# Nanobody variants against a nuclear transport factor 2 family protein

The target was a nuclear transport factor 2 family protein from a candidate division KSB1 bacterium.

Target sequence: MRRIILFAIIAFMPPSAGPAQMRGQAPSESSPQEQEVHDAFSRFADAYVKADTAVLTSLLADDYVHTNADGGVLDKTRWLAFAQTRHEDLQSGKARIDTYRNDDLRIRVYGNTAVVTGRNTTIGVRDGKAWKMNLRFTNVWVKREGRWQRVAFHDSNAAPQ

Starting nanobody, numbered sequentially along the chain: EVQLVESGGGLVQPGGSLTLSCAASGFTVSYFTMAWYRQAPGKKRELVAGILFNGNTNYMDSVKGRFTISRDNAKNSVYLQMNSLRAEDTAVYYCARFPSPWGLDELWVNSWGQGTLVTVSS

Predicted complex (target, then binder):
Amino acid sequence: MRRIILFAIIAFMPPSAGPAQMRGQAPSESSPQEQEVHDAFSRFADAYVKADTAVLTSLLADDYVHTNADGGVLDKTRWLAFAQTRHEDLQSGKARIDTYRNDDLRIRVYGNTAVVTGRNTTIGVRDGKAWKMNLRFTNVWVKREGRWQRVAFHDSNAAPQ
Amino acid sequence: EVQLVESGGGLVQPGGSLTLSCAASGFTVSYFTMAWYRQAPGKKRELVAGILFNGNTNYMDSVKGRFTISRDNAKNSVYLQMNSLRAEDTAVYYCARFPSPWGLDELWVNSWGQGTLVTVSS
């Protein structure tokens, strides 16, 4: 049996799930730019959970590259097409996400570029079967014309917490 | 509305050939991994062949060298060429769409066709 390759970005917060956890650093030591990146990251996470394609589109750079843990490489258009399938599955009741949590969040700013690393735990039910995904991620943000947009994402499987 | 419509099934003698077609509408097939599954009476549905969105292909061991999966992006369609058919290939064949570009686990199939019957009998 071939193993399904985990979708780091296929997660929606179901009604029973707690809020997304976005904090990974002590707030008193954050720079203003770190706060801006943290806010953009949080907006992305919220839009991802809600399958809000308009907000996701605005937060992704036109030159976005997404690399899944399964080795798939997607541009912005193809990634948004996958996000739409998650919306469809949530709306139809085929899938439910019970937990979406980000831990060990680190933000490093290098001028107008930022690197965000962390761990995501997602727990859900699909066609009545429970599943769990643990991923480590790195994503890169660039500030252009006063706005932070995600330009790259990469994840890999992580040990269960 | 996402739809997958299979065609090309029928009755064939052992050693014969068939081409199955899966016409897709409501999405672009080249953005997704697509697959053929089959289900024989009383058996679990099983993966036959997959074509990843980048064009790479995978086959179950028993069909390697006999079956070929392909994609025609202009026709938004996926095909299964089946040669050297055997009695054990008798099944209903289903077209499937995956949200993952690389995954082939049936749990993650997000759209199925209604199936087309292939009967291989002497």
């Amino acid at each position: 049996m071939r193993r399904i390759i985990l979708f780091a970005i296929i997660a929606f917060m179901p009604p029973s799930a707690g809020p997304a956890q976005m904090r990974g650093q002590a707030p008193s030591e954050s720079s203003p730019q770190e706060q801006e990146v943290h806010d953009a990251f949080s907006r992305f996470a919220d839009a991802y959970v809600k399958a809000d394609t308009a907000v996701l589109t605005s937060l992704l750079a036109d030159d976005y590259v997404h690399t899944n843990a399964d080795g798939g490489v997607l541009d912005k258009t193809r990634w948004l097409a996958f996000a739409q399938t998650r919306h469809e599955d949530l709306q139809s009741g085929k899938a439910r996400i019970d937990t979406y949590r980000n831990d060990d969040l680190r933000i490093r700013v290098y001028g107008n570029t930022a690197v965000v690393t962390g761990r995501n735990t997602t727990i859900g039910v699909r066609d009545g079967k429970a599943w769990k995904m643990n991923l480590r991620f790195t994503n890169v943000w660039v500030k252009r014309e006063g706005r932070w947009q995600r330009v790259a994402f990469h994840d890999s499987n992580a040990a269960p917490q | 509305e996402v739809q997958l419509v299979e065609s090309g099934g029928g009755l064939v003698q052992p050693g014969g050939s068939l081409t199955l077609s899966c016409a897709a509408s409501g999405f672009t097939v080249s953005y997704f991994t697509m697959a053929w599954y089959r289900q024989a009476p009383g058996k679990k549905r099983e993966l036959v062949a997959g074509i990843l969105f980048n064009g790479n292909t995978n086959y179950m061991d028993s069909v390697k060298g006999r079956f070929t999966i392909s994609r025609d992006n202009a026709k938004n369609s996926v095909y299964l060429q089946m040669n050297s058919l055997r009695a054990e290939d008798t099944a209903v064949y289903y077209c499937a769409r995956f949200p993952s570009p690389w995954g082939l686990d049936e749990l993650w199939v997000n759209s199925w066709g209604q199936g087309t019957l292939v009967t291989v009998s002497s």

All structures and binding effects here were computed, and only experiments could confirm them.

## CDR3 and the surface around it

Step 1 was P99A, in the binder's CDR3 loop, where proline had rested against target helix residue T85. Computed binding went up, and this variant became the baseline. A99 formed a backbone hydrogen bond to T85, perhaps because alanine has the amide hydrogen that proline lacks. Elsewhere, binder Y31 reached target A81, while binder V109 lost its backbone bond to target R126.

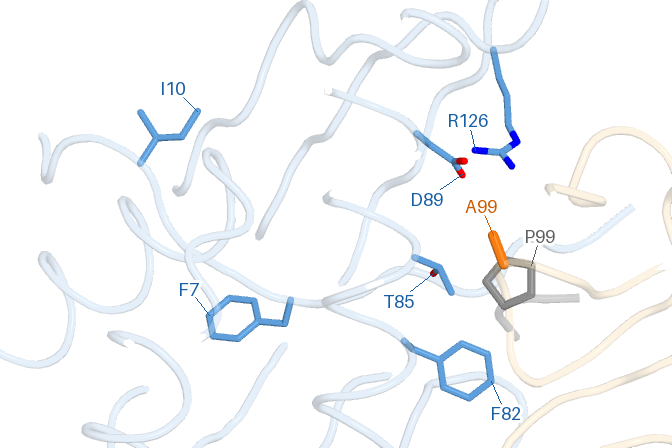
P99A near target T85 and F82, with the old side chain gray, the new one orange and target residues blue. The close-ups each come from a single predicted structure, whose polar contacts are dashed; only those that persist from model to model count as bonds in the text.

Step 2, V109W, replaced a valine whose backbone now bonded to target loop residue K94. The variant ranked far lower and was dropped. The model could not place it reliably, so crowding by the large indole ring was only a guess.

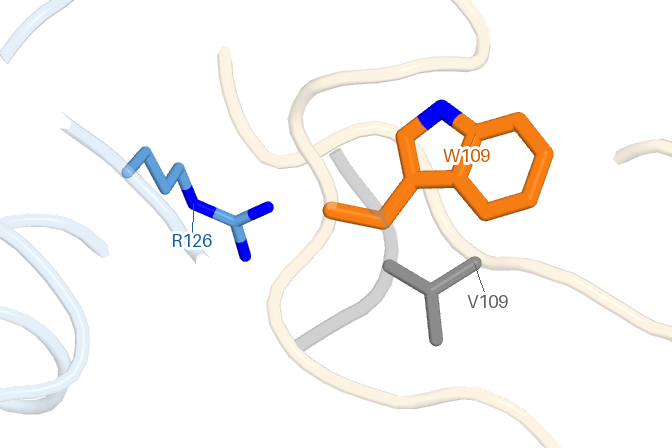
V109W beside target R126.

Step 3 was D105W+N110R. Binder D105 had grazed target M1 and R3, while binder N110 had hydrogen-bonded to target E88 and D89 and leaned on K94. The pair underperformed badly in silico and was discarded. No dependable complex emerged, and the effects of the two bulkier side chains could not be separated.

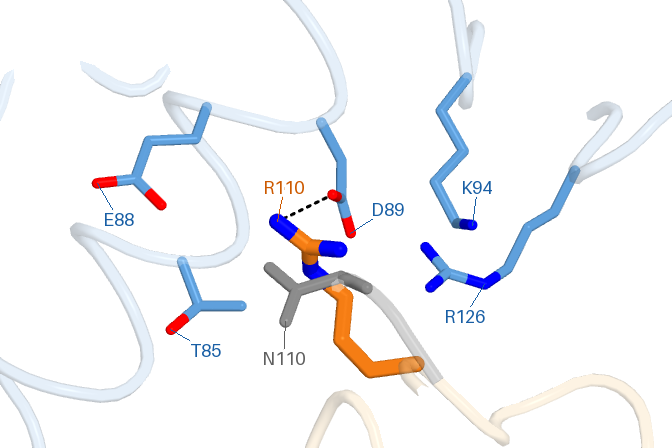
N110R among target T85, E88, D89 and K94.

Step 4, W102F, shrank an aromatic residue lying against target D70 and G72. Computed binding stayed about level, and the baseline was retained. F102 met target N68 and M133 instead, suggesting that the indole itself was dispensable.

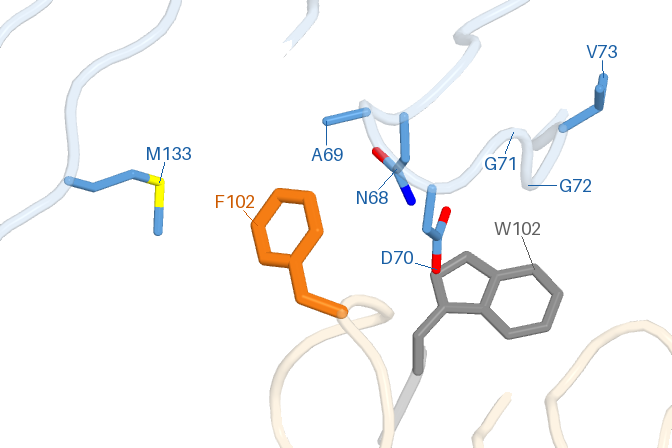
W102F near target N68, D70, G72 and M133.

Step 5, V109E, put an acid at the position whose backbone bonded to target K94. The variant was much less likely to bind, by the model, and valine stayed. There was no trustworthy placement to inspect. Since both tryptophan and glutamate fared poorly, the compact, branched valine may have helped shape the loop.

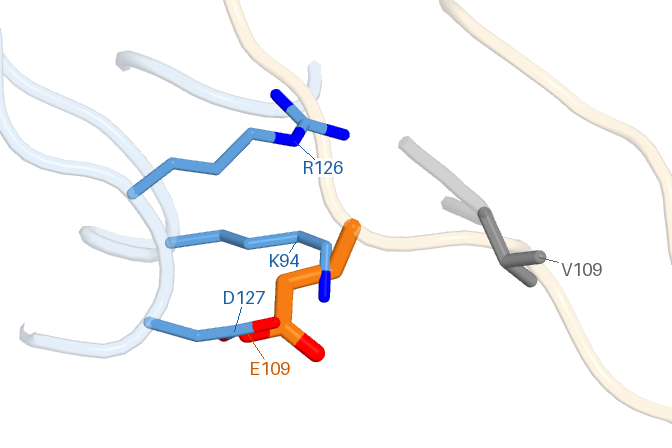
V109E, laid onto the earlier design's pose, near target K94, R126 and D127.

Step 6, S100Y, enlarged a serine that had only brushed target F82. It ranked about the same and was not carried forward. Y100 reached target L6 and F7, and binder V109 regained its backbone bond to target R126. These extra contacts apparently brought little net benefit.

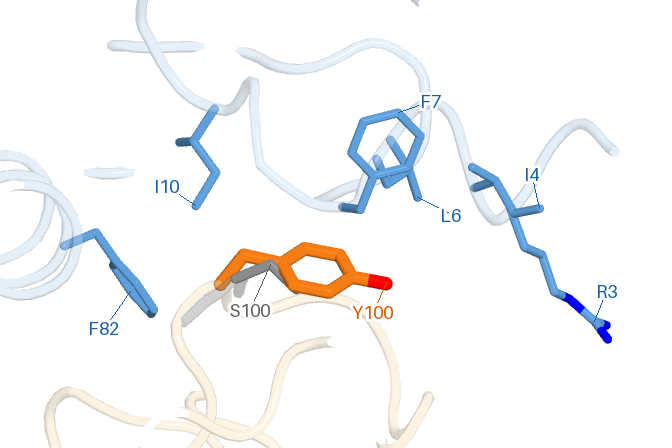
S100Y near target L6, F7 and F82.

Step 7 was R97I+A99Y. Binder R97 had formed a salt bridge with target E88, and binder A99 a backbone hydrogen bond with target T85. Computed binding went down sharply, and neither change was kept. The model found no convincing arrangement. Losing the charge pair or crowding the helix with tyrosine could each have been responsible.

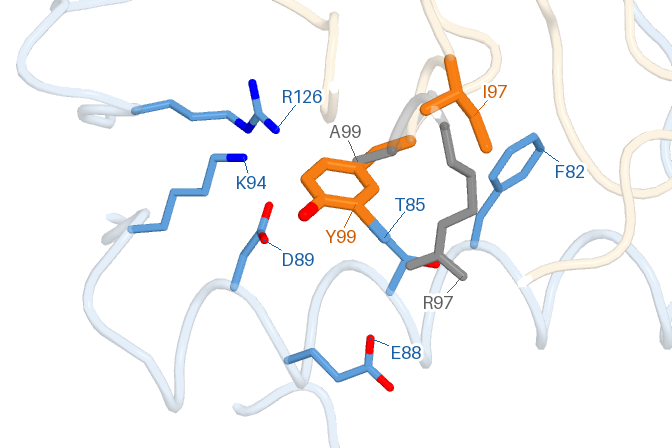
R97I+A99Y facing target T85, E88 and D89.

## CDR2 and CDR3 around target F82

Step 8 was F53L+S100Q. In the binder's CDR2, F53 had lain against target L74 and R78, while binder S100 had skimmed target F82. The pair was a better predicted binder and became the baseline. L53 settled against F82, which Q100 still touched only lightly. Leucine may have fitted this hydrophobic patch more comfortably, but neither change was tested alone.

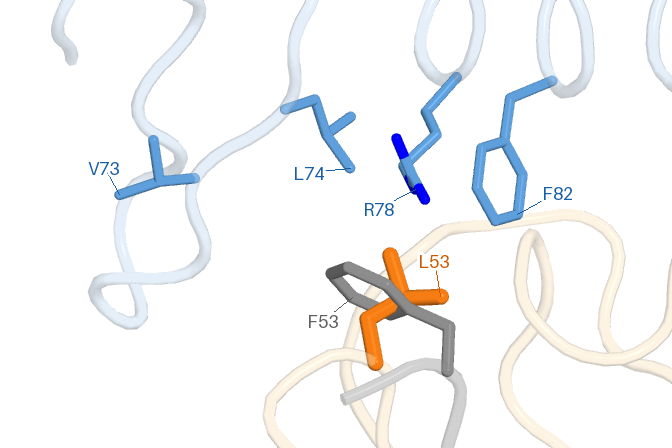
F53L near target L74, R78 and F82.

## CDR3 between the target's strands and helix

Step 9, L107Y, replaced a leucine that lay along target strand residues R126 and K129 and made a backbone hydrogen bond to R126. It was a far poorer predicted binder and was set aside. Yet Y107 kept those interactions, reached target I4 and W131, and added hydrogen bonds to the backbones of R126 and K129. The contacts did not explain the drop.

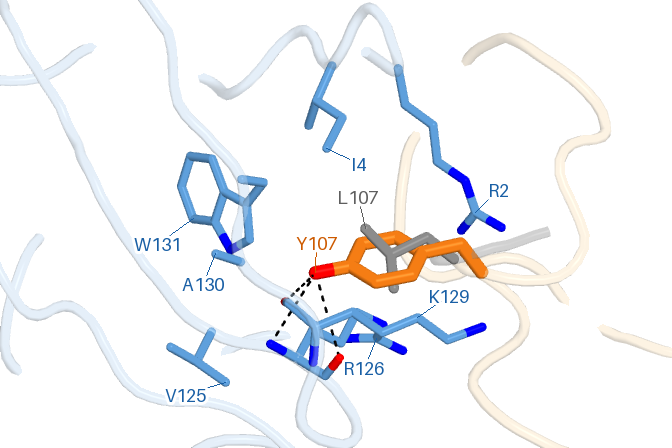
L107Y among target I4, R126, K129 and W131.

Step 10, N110T, changed an asparagine that hydrogen-bonded to target D89 and touched K94. The variant ranked lower, so asparagine remained. T110 preserved the bond to D89 and leaned on target T85 instead of K94, while binder F32 lost contact with T85. The shorter, branched side chain may have altered how the binder sat on the helix.

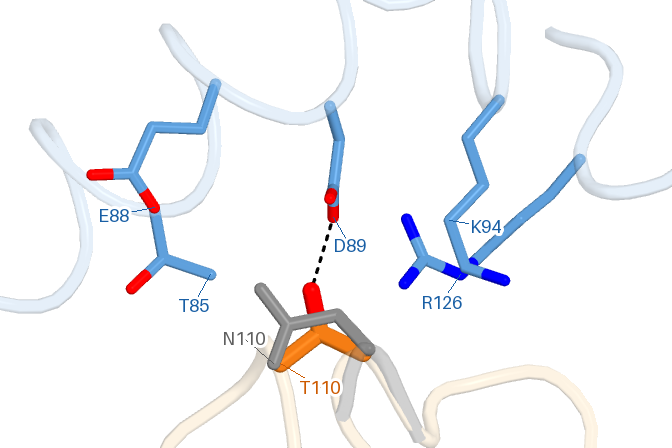
N110T beside target T85, D89 and K94.

Step 11, L107D, put a negative charge where leucine had rested on target R126 and K129. It underperformed in silico and was not kept. D107 held the backbone bond to R126 and formed a salt bridge with K129, but no longer nestled against R126. The charge pair probably did not repay the lost nonpolar contact and the cost of stripping water from aspartate.

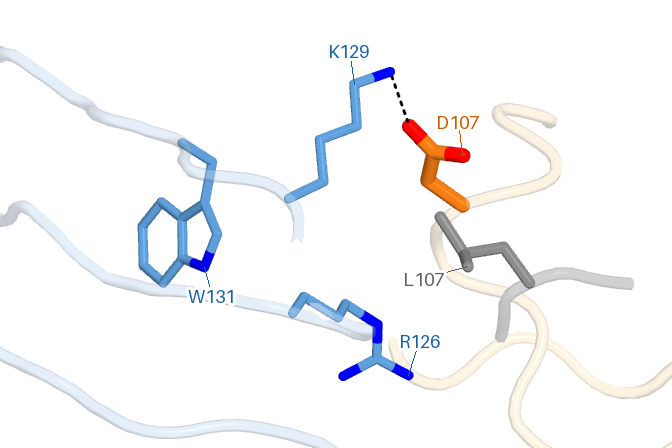
L107D beside target R126, K129 and W131.

## CDR1 along the target helix

Step 12, T33P, changed a binder CDR1 residue with no lasting target contact. Computed binding went up, making this the baseline. P33 met target F82, and binder W102 gained contact with target M133. Meanwhile, binder Y31 left target A81, and binder N110 lost its hydrogen bond to target D89. Proline may have acted through loop shape or nonpolar contact, though so many shifts left the cause uncertain.

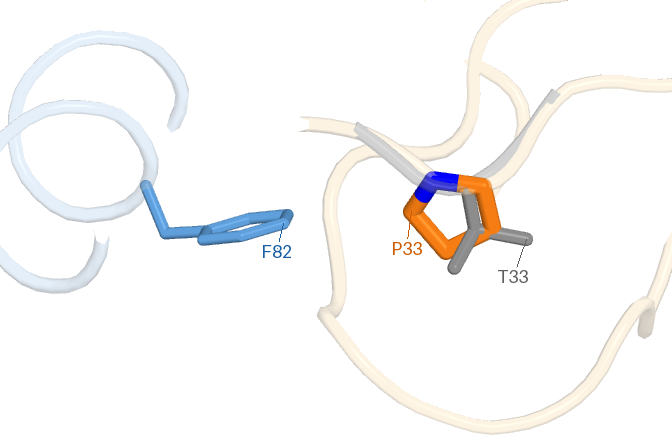
T33P beside target F82.

Step 13 was Y31F+P33Q. The tyrosine had rested on target T77 and R78, and the proline on F82. The pair performed about equally in silico, and the baseline stood. F31 kept the tyrosine's contacts, suggesting that the hydroxyl mattered little. Q33 had no steady partner, but binder N110 regained its bond to target D89 and its contact with K94, so gains and losses may have cancelled.

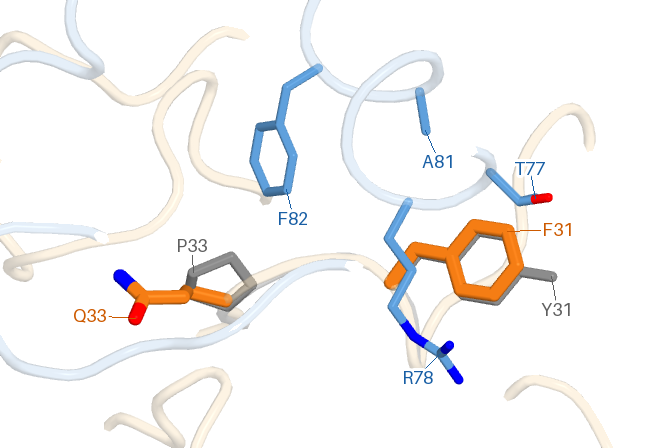
Y31F+P33Q along target T77, R78, A81 and F82.

Step 14, Y31K, exchanged the ring lying on target T77 and R78 for a flexible, positively charged chain. The variant ranked far lower and was dropped. K31 only grazed target F82, and binder F32 lost contact with target A81. This stretch of helix probably favored a broad aromatic surface, and R78 may also have repelled the lysine.

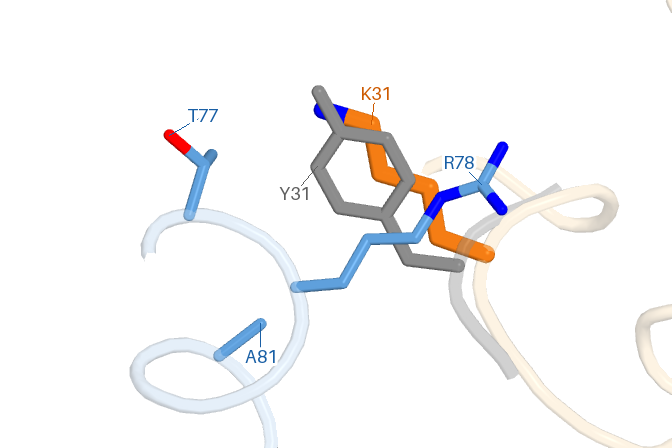
Y31K near target T77, R78 and A81.

## CDR3 at the target's strands and D70 loop

Step 15, W108Q, replaced a tryptophan set against target R126 and W131. The variant was less likely to bind, by the model, and tryptophan stayed. Q108 kept only a glancing contact with R126. Binder W102 traded target M133 for G72, and binder N110 recovered target D89 and K94. The likely cost was the indole, whose flat face suits both arginine and aromatic neighbors.

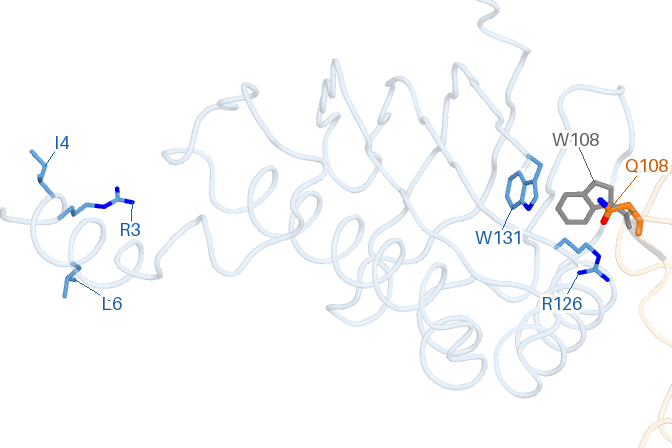
W108Q beside target R126 and W131.

Step 16, W102N, replaced a tryptophan that touched target N68, D70 and M133. It outperformed the baseline in silico and took its place. N102 touched only D70, but binder V109 gained a backbone bond to target K94, and binder N110 hydrogen-bonded to target E88 and D89. A small polar residue may have suited the acidic loop and let the rest of CDR3 settle.

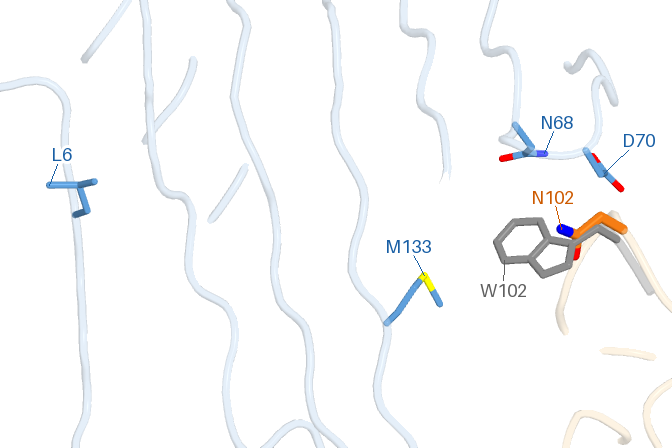
W102N near target N68, D70 and M133.

Step 17 was P101L+W108D. The proline had sat against target L74 and F82, and the tryptophan against R126 and W131. Computed binding went down steeply, and the pair was discarded. The binder shifted on the target, with L101 also reaching target N68 and G72 and D108 scarcely meeting R126. Binder L107 and N110 lost close packing with target R126 and D89, respectively. Step 15 made the missing indole a plausible cause, although P101L could also have contributed.

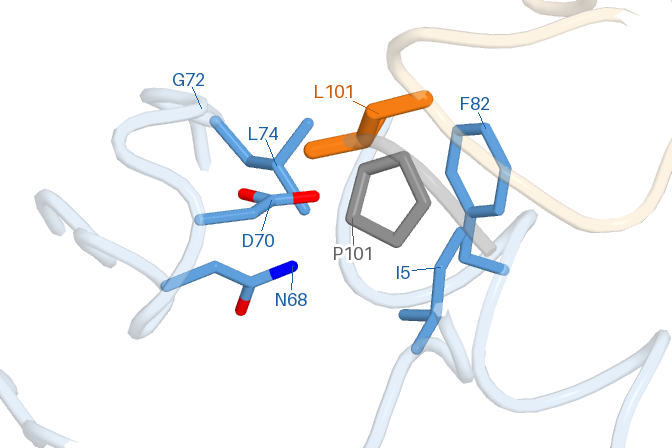
P101L among target N68, G72, L74 and F82.

## The whole interface

The best design came from step 16 and carried T33P+F53L+P99A+S100Q+W102N. It ranked far higher than the start, and its interface was predicted with confidence.

Final sequence: EVQLVESGGGLVQPGGSLTLSCAASGFTVSYFPMAWYRQAPGKKRELVAGILLNGNTNYMDSVKGRFTISRDNAKNSVYLQMNSLRAEDTAVYYCARFAQPNGLDELWVNSWGQGTLVTVSS

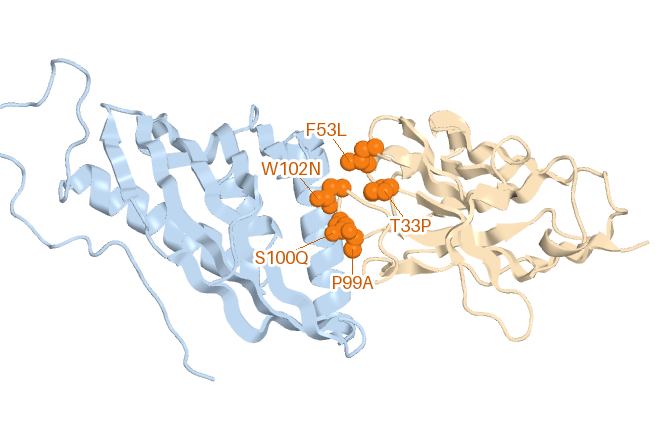
The final complex, with the target pale blue, the binder pale orange and side chains that differ from the start as orange spheres.

The predictions favored nonpolar cover over the target's helix from T77 to T85 and the neighboring L74. The binder supplied aromatic rings at 31 and 32, with P33, L53 and P101 gathered around target F82. Farther along, target E88, D89 and K94 took polar partners: a salt bridge from binder R97, hydrogen bonds from N110 and a backbone bond from V109. On the strands, target R126, K129 and W131 were best served by leucine at binder position 107 and tryptophan at 108. The model also preferred alanine to proline at 99 and a small polar residue at 102, while 100 tolerated varied side chains.

The changes to avoid, by these predictions, were lysine at 31, tyrosine or aspartate at 107, loss of the ring at 108, a bulky or acidic residue at 109, and threonine at 110. Support for R97, L53 and P101 was less direct because they changed only in pairs, and F32 was never varied. Extra contacts alone did not reliably raise computed binding.